# Tuning an antibody against a Methylococcaceae regulator

A tryptophan sits near the start of a helix in this target, a putative transcriptional regulator from Methylococcaceae, between an isoleucine and a leucine in sequence and just past a largely polar loop. An antibody Fv is modelled against this site. All structures and outcomes here are computed, and none comes from an experiment.

Target sequence: MDIGDFLKRRRRQAGLTQEELAKKSRMSQSQISQIERGISDNVTIWNLRSIAKALGCAVVDLLPESDKKPRH

Starting Fv: VH: QVQLQESGAELVRPGASVKLSCKASGYTSTNAQTNWVKQRPGQGLEWIGNIYSGNGNTNYNQKFKDKATLTVDKSSNTAYIQLSSPTSEDSAVYYCTRIRWLIYYWGQGTTLTVSA VL: DIQLTQSPALMSASPGEKVTMTCSASSSVYAVYWYQQKPRSSPKPWIYLTSRLASGVPARFSGSGSGTSYSLTISSMEAEDAATYYCQQEKETSLTFGGGTKLELK

Co-folded model of the target and the binder:
Amino acid sequence: MDIGDFLKRRRRQAGLTQEELAKKSRMSQSQISQIERGISDNVTIWNLRSIAKALGCAVVDLLPESDKKPRH
Amino acid sequence: QVQLQESGAELVRPGASVKLSCKASGYTSTNAQTNWVKQRPGQGLEWIGNIYSGNGNTNYNQKFKDKATLTVDKSSNTAYIQLSSPTSEDSAVYYCTRIRWLIYYWGQGTTLTVSA
Amino acid sequence: DIQLTQSPALMSASPGEKVTMTCSASSSVYAVYWYQQKPRSSPKPWIYLTSRLASGVPARFSGSGSGTSYSLTISSMEAEDAATYYCQQEKETSLTFGGGTKLELK
């Protein structure tokens, strides 16, 4: 599970469309879609900070290693 | 794992334009961000600029705006830096680095020597 | 724009000593990266997002800080840790590097 998968999960949990998240994070909807689909992996700390602020979560909540608890 | 292979060392005369390359392998992206970094002998790291392969958009350090031109060949997954009118101040190791999921992966560097 | 100042520029440590070096930003930044560079080699990712170790980095390394003040710590110096360390921050479209701290084996 990559950062894009965690982003999609957190966005859906926040009840936001990709376009709404893009607006709140000052990114394009296309960029959000490409990151979630794993097509674009040029994600910077700056990007994650903006996304996390828009989602109301911490940057660590979007990272695979923060979710290293056993999973089923 | 991204592997970045930079072009070989160059020795050029002052004023002779030079073009260095950075080829990525091991992974491809529809919109890779490649950064270029200069390091003069015994000195620190200096960011030159970056380029996005998806649309060719560039961002430059103002210091290098009239010195460096960044281009990309998306089909070969290769980024380029062209240095115009080189002087001895341009003698340095030039690194390419590519971000993938918060980590910047670095090439081995290309040594450019501008002869007196 | 943001300037990163690393201190000290040069330091040495004996095996087993605790090492701490700093990276100060001219204005608040969200996080910093750290790189290890040995002679004739490219910089290696060492610490990202202020405190997360890159793959293969020994557990004796740690990073901390917030705002304008960041540090890299080695809990117990090893000979292989002798290198130059650079901090880096990123803004929306640009990167900034510190001047480096050269760590020598005493």

Numbering runs sequentially along each chain, rather than by an antibody scheme. Binder residues are marked VH or VL, and unmarked residues belong to the target. Each mutant is built on the reference, the best design so far, and compared with it.

## 1. VH L102F + VL E90Q

VH Leu102, in CDR-H3, packs against Ile3, Val43, Thr44, Ile45 and Leu48. VL Glu90, in CDR-L3, hydrogen-bonds to Thr44 and the backbone of Ile45 and Trp46.

The mutant underperforms badly in silico and yields no reliable pose. Crowding by the ring or loss of the carboxylate could be responsible.

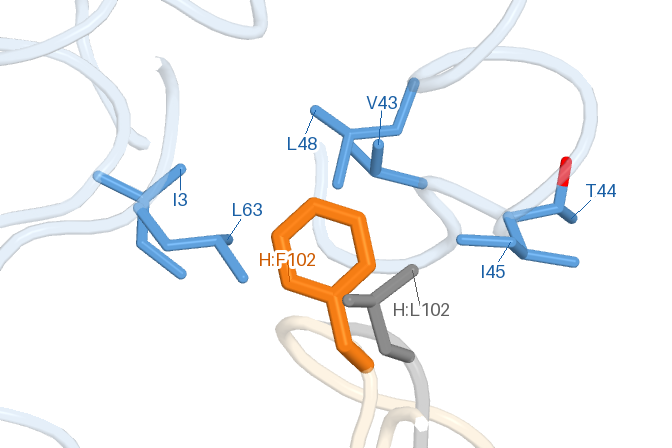
VH L102F, with the old side chain in gray, the new one in orange, and target residues including Ile3, Ile45 and Leu48 in blue. Only one of the repeated predictions is pictured each time, with dashes for its possible hydrogen bonds; the description keeps to bonds found in a majority of the models.

## 2. VH R100L + VH L102M

VH Arg100 forms a salt bridge with Asp41, and VH Leu102 occupies the hydrophobic patch around Ile45.

The pair is computed to be highly unfavorable, and the model cannot place it with confidence. Leucine cannot make a salt bridge, and flexible methionine may fit the patch less well.

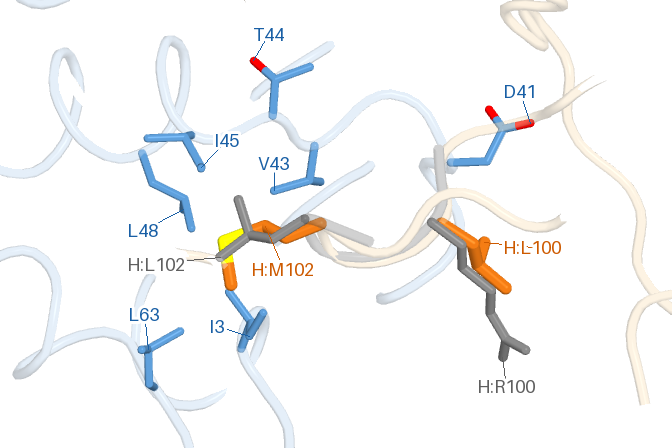
VH R100L + VH L102M beside Ile3, Asp41, Val43, Ile45 and Leu48.

## 3. VH Y27D + VH W101K

VH Tyr27, in CDR-H1, hydrogen-bonds to Asp41. VH Trp101 lies against Ile3, Ile35, Asp41 and Val43.

These edits are expected to reduce affinity. No dependable pose emerges, though putting an aspartate near Asp41 could plausibly cause repulsion.

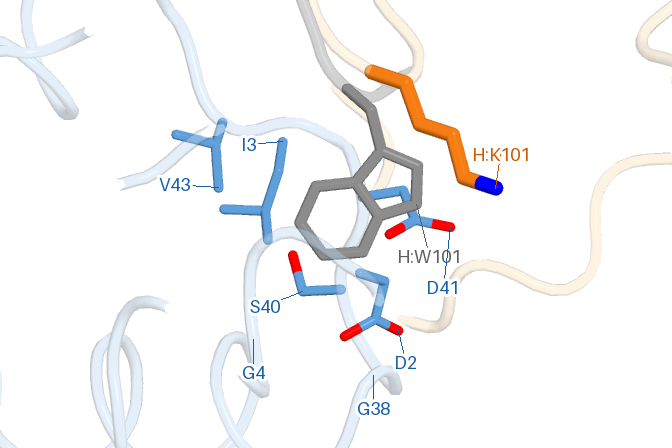
VH W101K near Asp2, Ile3, Asp41 and Val43.

## 4. VL E92K

VL Glu92, in CDR-L3, rests against Trp46.

The charge reversal is predicted to stabilize the complex, and this mutant becomes the reference. Lysine touches the same tryptophan, so the contacts alone do not explain the gain. A cation may suit the electron-rich indole better than an anion does.

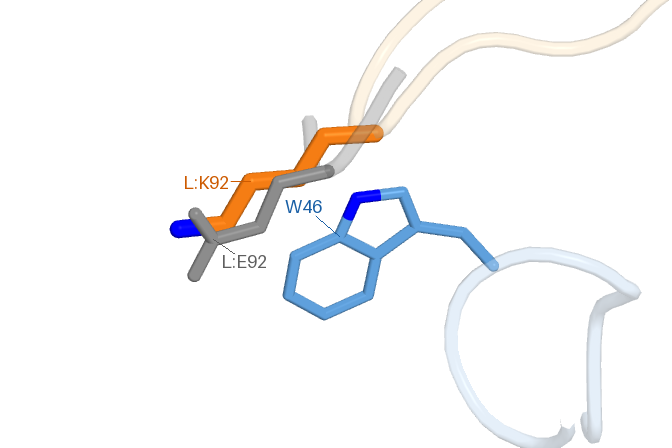
VL E92K next to Trp46.

## 5. VH S29N + VL A31F

Two small CDR1 residues grow. VH Ser29 grazes Ile39 and Asp41, while VL Ala31 only brushes Ile45.

The mutant underperforms in silico. VH Asn29 gains a hydrogen bond to Asp41 and VL Phe31 reaches Ile45 and Val59, but VH Leu102 loses its backbone bond with Val43. The added bulk may disturb the fit nearby.

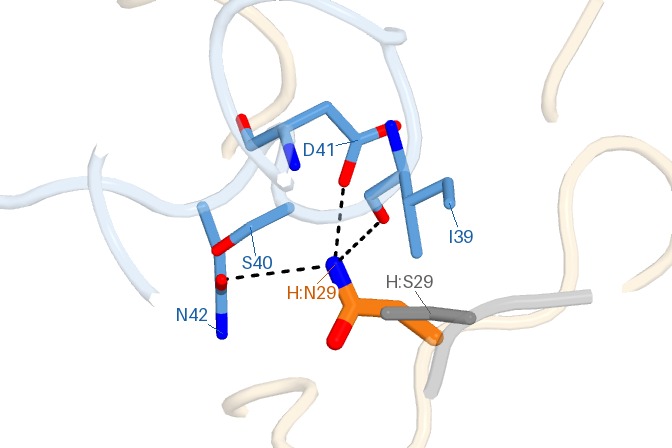
VH S29N alongside Ile39, Ser40, Asp41 and Asn42.

## 6. VH I99Y

VH Ile99, in CDR-H3, sits against Asn42 and Thr44.

Tyrosine here is computed to be unfavorable. It contacts Asp41 and Asn42 and bonds to the Val43 backbone, but the pose shifts. VH Leu102 loses Ile3, Thr44 and its own bond with Val43, suggesting that the ring is too large for this spot.

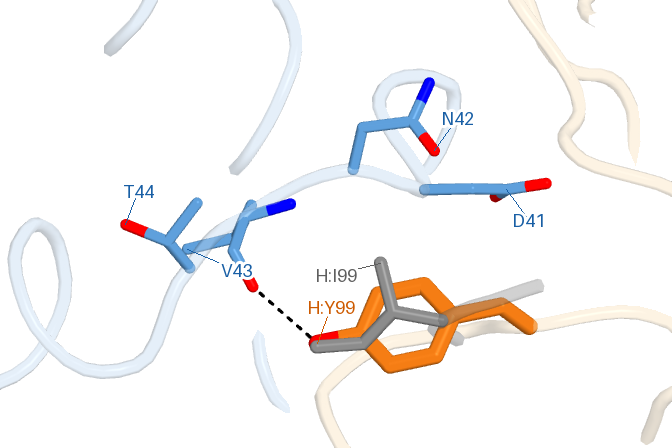
VH I99Y with Asp41, Asn42, Val43 and Thr44.

## 7. VH L102F + VL Y30H

VH Leu102 meets the hydrophobic patch from one side, while VL Tyr30, in CDR-L1, covers Ile45, Arg49 and Val59.

A large drop in affinity is predicted, with no trustworthy pose. Both mutants carrying VH Phe102 fare this way, which casts suspicion on it, although it is never tested alone.

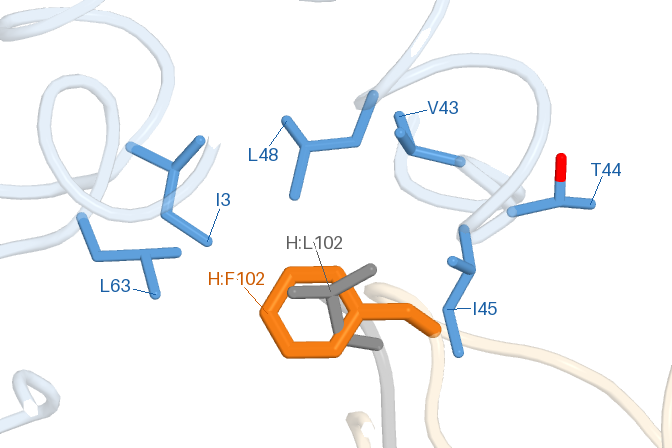
VH L102F among Ile3, Val43, Thr44, Ile45, Leu48 and Leu63.

## 8. VH Y105R + VL Y33V

VH Tyr105 has no consistent contact with the target, whereas VL Tyr33 leans on Ile45.

Together the edits are predicted to destabilize the complex. Neither new residue holds a contact, the pose moves, and CDR-H3 loses interactions with Asp41 and Ile3. Valine is probably too short to reach Ile45.

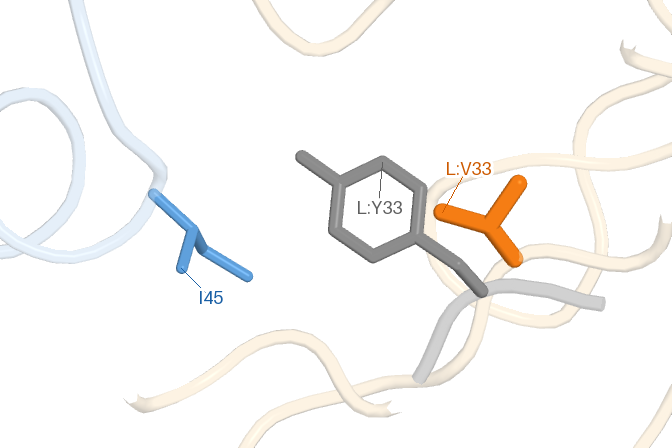
VL Y33V and Ile45.

## 9. VL S55K + VL E90Q

VL Ser55 lies at the edge of the site, just touching Arg71. VL Glu90 bonds to Thr44 and the backbone of Ile45 and Trp46.

Affinity is expected to fall. VL Lys55 makes no lasting contact, and VL Gln90 stays against Thr44 and Ile45 but loses the hydrogen bonds. Backbone NH groups at the start of a helix tend to favor a carboxylate, which a neutral amide likely replaces poorly.

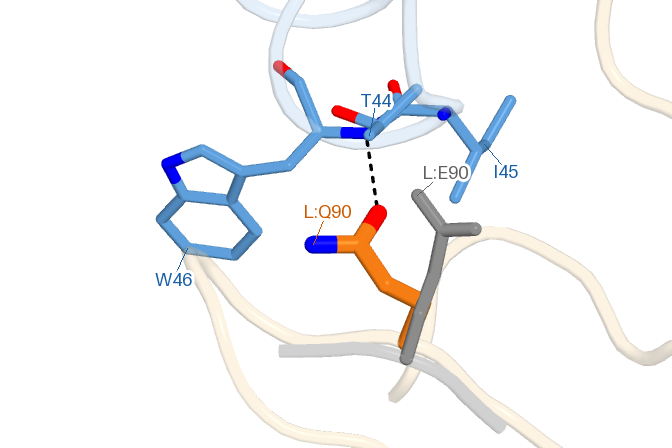
VL E90Q beside Thr44, Ile45 and Trp46.

## 10. VH Y52I + VL A54L

Both positions are peripheral. VH Tyr52, in CDR-H2, skims Asn42, and VL Ala54, in CDR-L2, has no regular partner.

This mutant outperforms the reference in silico and replaces it. VH Ile52 still only skims Asn42, and VL Leu54 just reaches Arg71. Elsewhere, VH Ser29 bonds to Asp41 and VH Asn31 to Gln34, so the benefit may be indirect, and neither edit can be singled out.

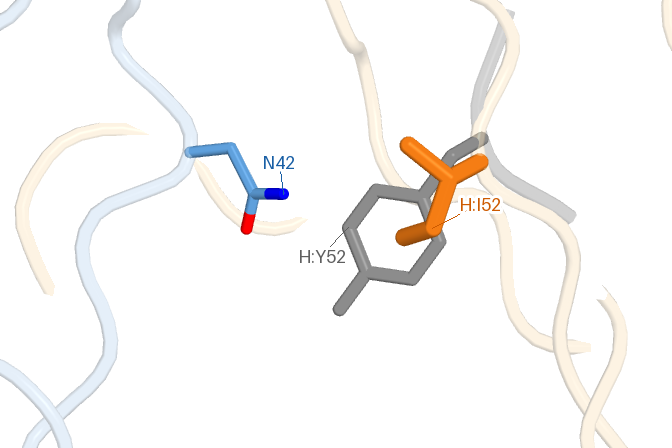
VH Y52I near Asn42.

## 11. VL Y48D + VL E90H

The framework residue VL Tyr48 lightly touches Asp67 and Lys68. VL Glu90 caps the helix at Ile45 and Trp46.

The changes are predicted to destabilize the complex severely, leaving the pose unresolved. Histidine, like glutamine, lacks the negative charge that seems to suit this helix end, though the new framework charge could also do harm.

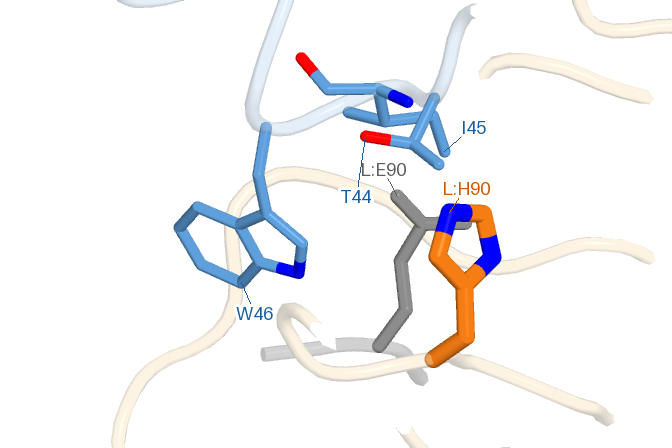
VL E90H with Thr44, Ile45 and Trp46.

## 12. VH T30V + VH Y104L

VH Thr30 uses its backbone to bond with Ile39 and Ser40. VH Tyr104 makes only glancing contact with Thr44.

Predicted affinity is essentially unchanged, so the reference stays. VH Val30 keeps both bonds, as fits interactions that need no particular side chain. VH Leu104 loses touch with the target, and a few VL contacts at Ile45 and Trp46 lapse without a clear net cost.

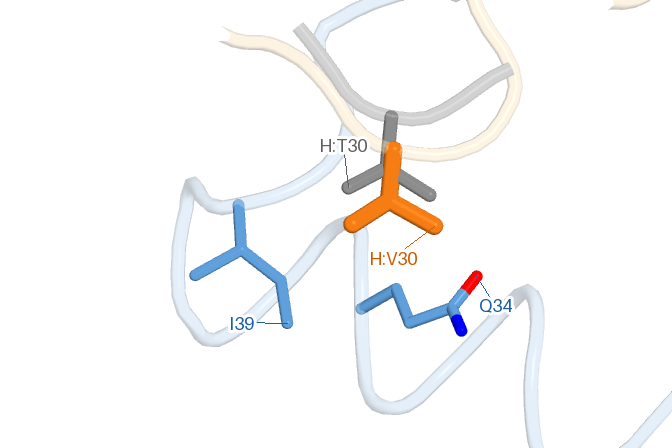
VH T30V near Gln34 and Ile39.

## 13. VL K91G

VL Lys91, in CDR-L3, has only marginal contact with Trp46.

Removing the side chain is computed to be neutral, and the edit is not kept. Glycine remains at the fringe of Trp46, suggesting that the lysine contributes little here.

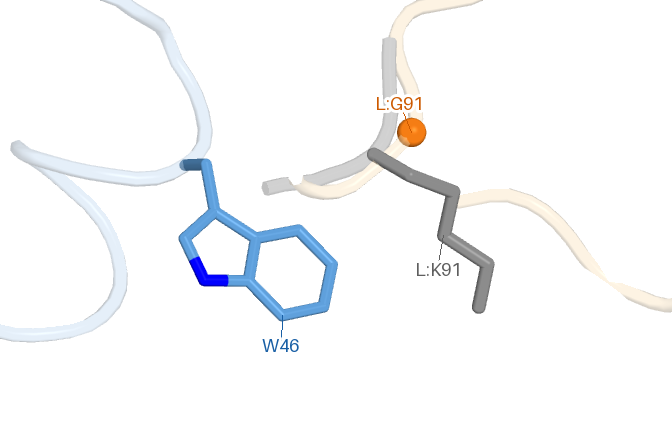
VL K91G next to Trp46.

## 14. VH R100K + VH W101Q

VH Arg100 pairs with Asp41. VH Trp101 spreads across Ile3, Ile35, Gly38, Ser40, Asp41 and Val43, and shares a backbone bond with Asp41.

The pair is expected to enhance affinity and gives a new reference. VH Lys100 preserves the salt bridge, while VH Gln101 packs against Asp2 and Ile3 and bonds to the Ile3 backbone. VH Asn31 gives up its Gln34 bond but now pairs backbone to backbone with Asp41 and Asn42. Smaller side chains may let CDR-H1 settle against the target loop, though the two edits are not separated.

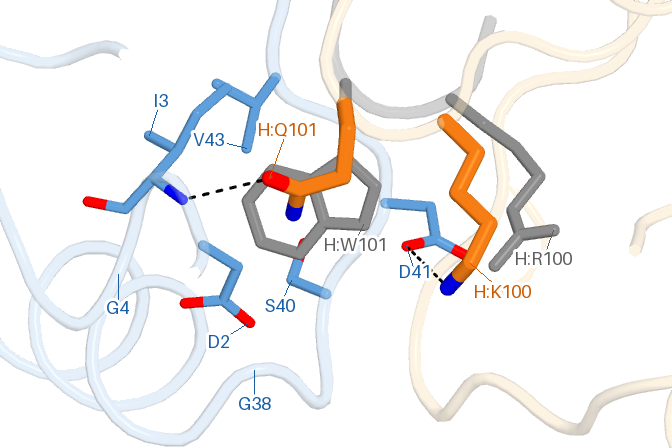
VH R100K + VH W101Q near Asp2, Ile3, Ser40 and Asp41.

## 15. VH Y27R + VH N31T

VH Tyr27 now only grazes Asp41. VH Asn31 lies against Ser40 and makes backbone bonds with Asp41 and Asn42.

The computed effect is unfavorable. VH Arg27 forms no salt bridge, and VH Thr31 bonds to the Asp41 backbone but loses the paired backbone bonds. VH Ser29 also releases Asp41. Branched threonine may favor a loop shape that matches the target less well.

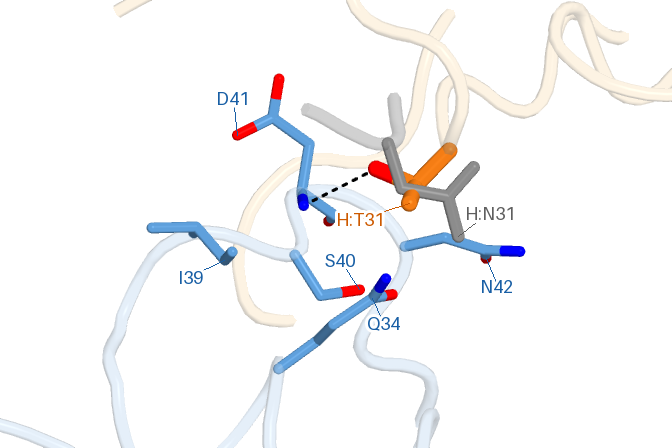
VH N31T alongside Ile39, Ser40, Asp41 and Asn42.

## 16. VL K92R

VL Lys92 rests against Trp46.

Arginine performs about equally in silico, and lysine is retained. The Trp46 contact persists, consistent with either cation suiting this position better than glutamate.

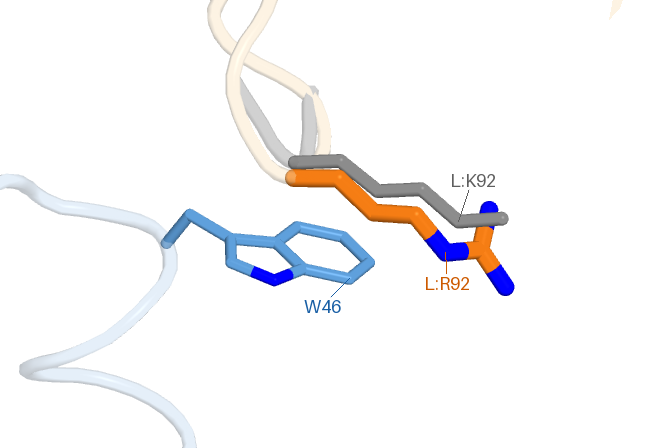
VL K92R beside Trp46.

## 17. VL R52N

VL Arg52, in CDR-L2, packs against Leu63 and Ser66 and bonds to the Pro64 backbone.

This edit is predicted to weaken binding. Asparagine instead bonds to the Asp67 backbone and touches Lys69, while VL Leu53 loses Lys68. The shorter side chain probably cannot span the distance to Leu63 and Pro64.

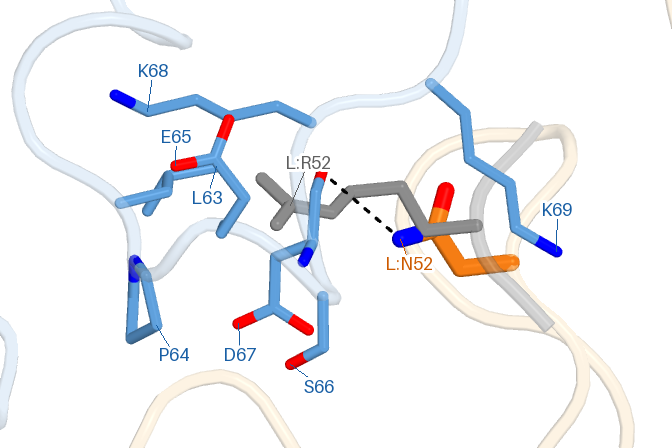
VL R52N with the stretch from Leu63 to Lys69.

## What the predictions favor

The best design is mutant 14, carrying VH Y52I + R100K + W101Q and VL A54L + E92K. It far outperforms the starting Fv in silico, with a confidently modelled interface.

Final Fv: VH: QVQLQESGAELVRPGASVKLSCKASGYTSTNAQTNWVKQRPGQGLEWIGNIISGNGNTNYNQKFKDKATLTVDKSSNTAYIQLSSPTSEDSAVYYCTRIKQLIYYWGQGTTLTVSA VL: DIQLTQSPALMSASPGEKVTMTCSASSSVYAVYWYQQKPRSSPKPWIYLTSRLLSGVPARFSGSGSGTSYSLTISSMEAEDAATYYCQQEKKTSLTFGGGTKLELK

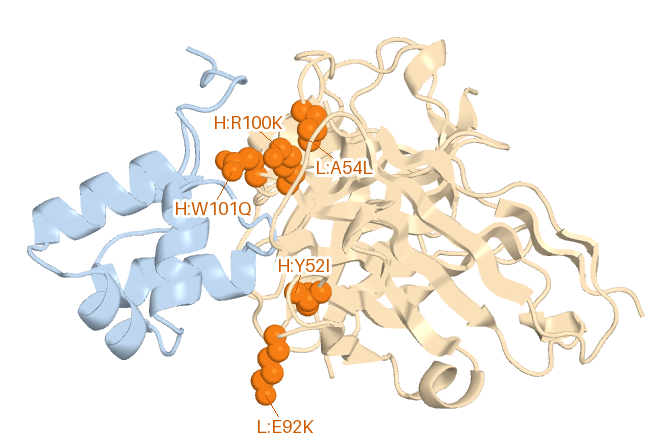
The final complex, with the target in pale blue, the binder in pale orange, and side chains that differ from the start as orange spheres.

The predictions favor hydrophobic cover around Ile45. VH Leu102 reaches it along with Ile3, Leu48 and Leu63, supported by VL Tyr30, Tyr33 and Leu49. The start of that helix appears to want the carboxylate of VL Glu90, while Trp46 is best served by lysine or arginine at VL 92.

Along the polar loop, the favored arrangement has a cation at VH 100 for Asp41, with VH Thr30 and Asn31 supplying backbone bonds. Glutamine at VH 101 reaches the target's N-terminus, and the long VL Arg52 holds Leu63 and Pro64. VH 30, VH 104 and VL 91 look tolerant.

The clearest things to avoid are a bulky ring at VH 99 and a short side chain at VL 52. Every mutant replacing VH Leu102 or VL Glu90 is also predicted to bind less well, although each carries a second edit. New contacts seem to be of little value when they cost those at the center of the site.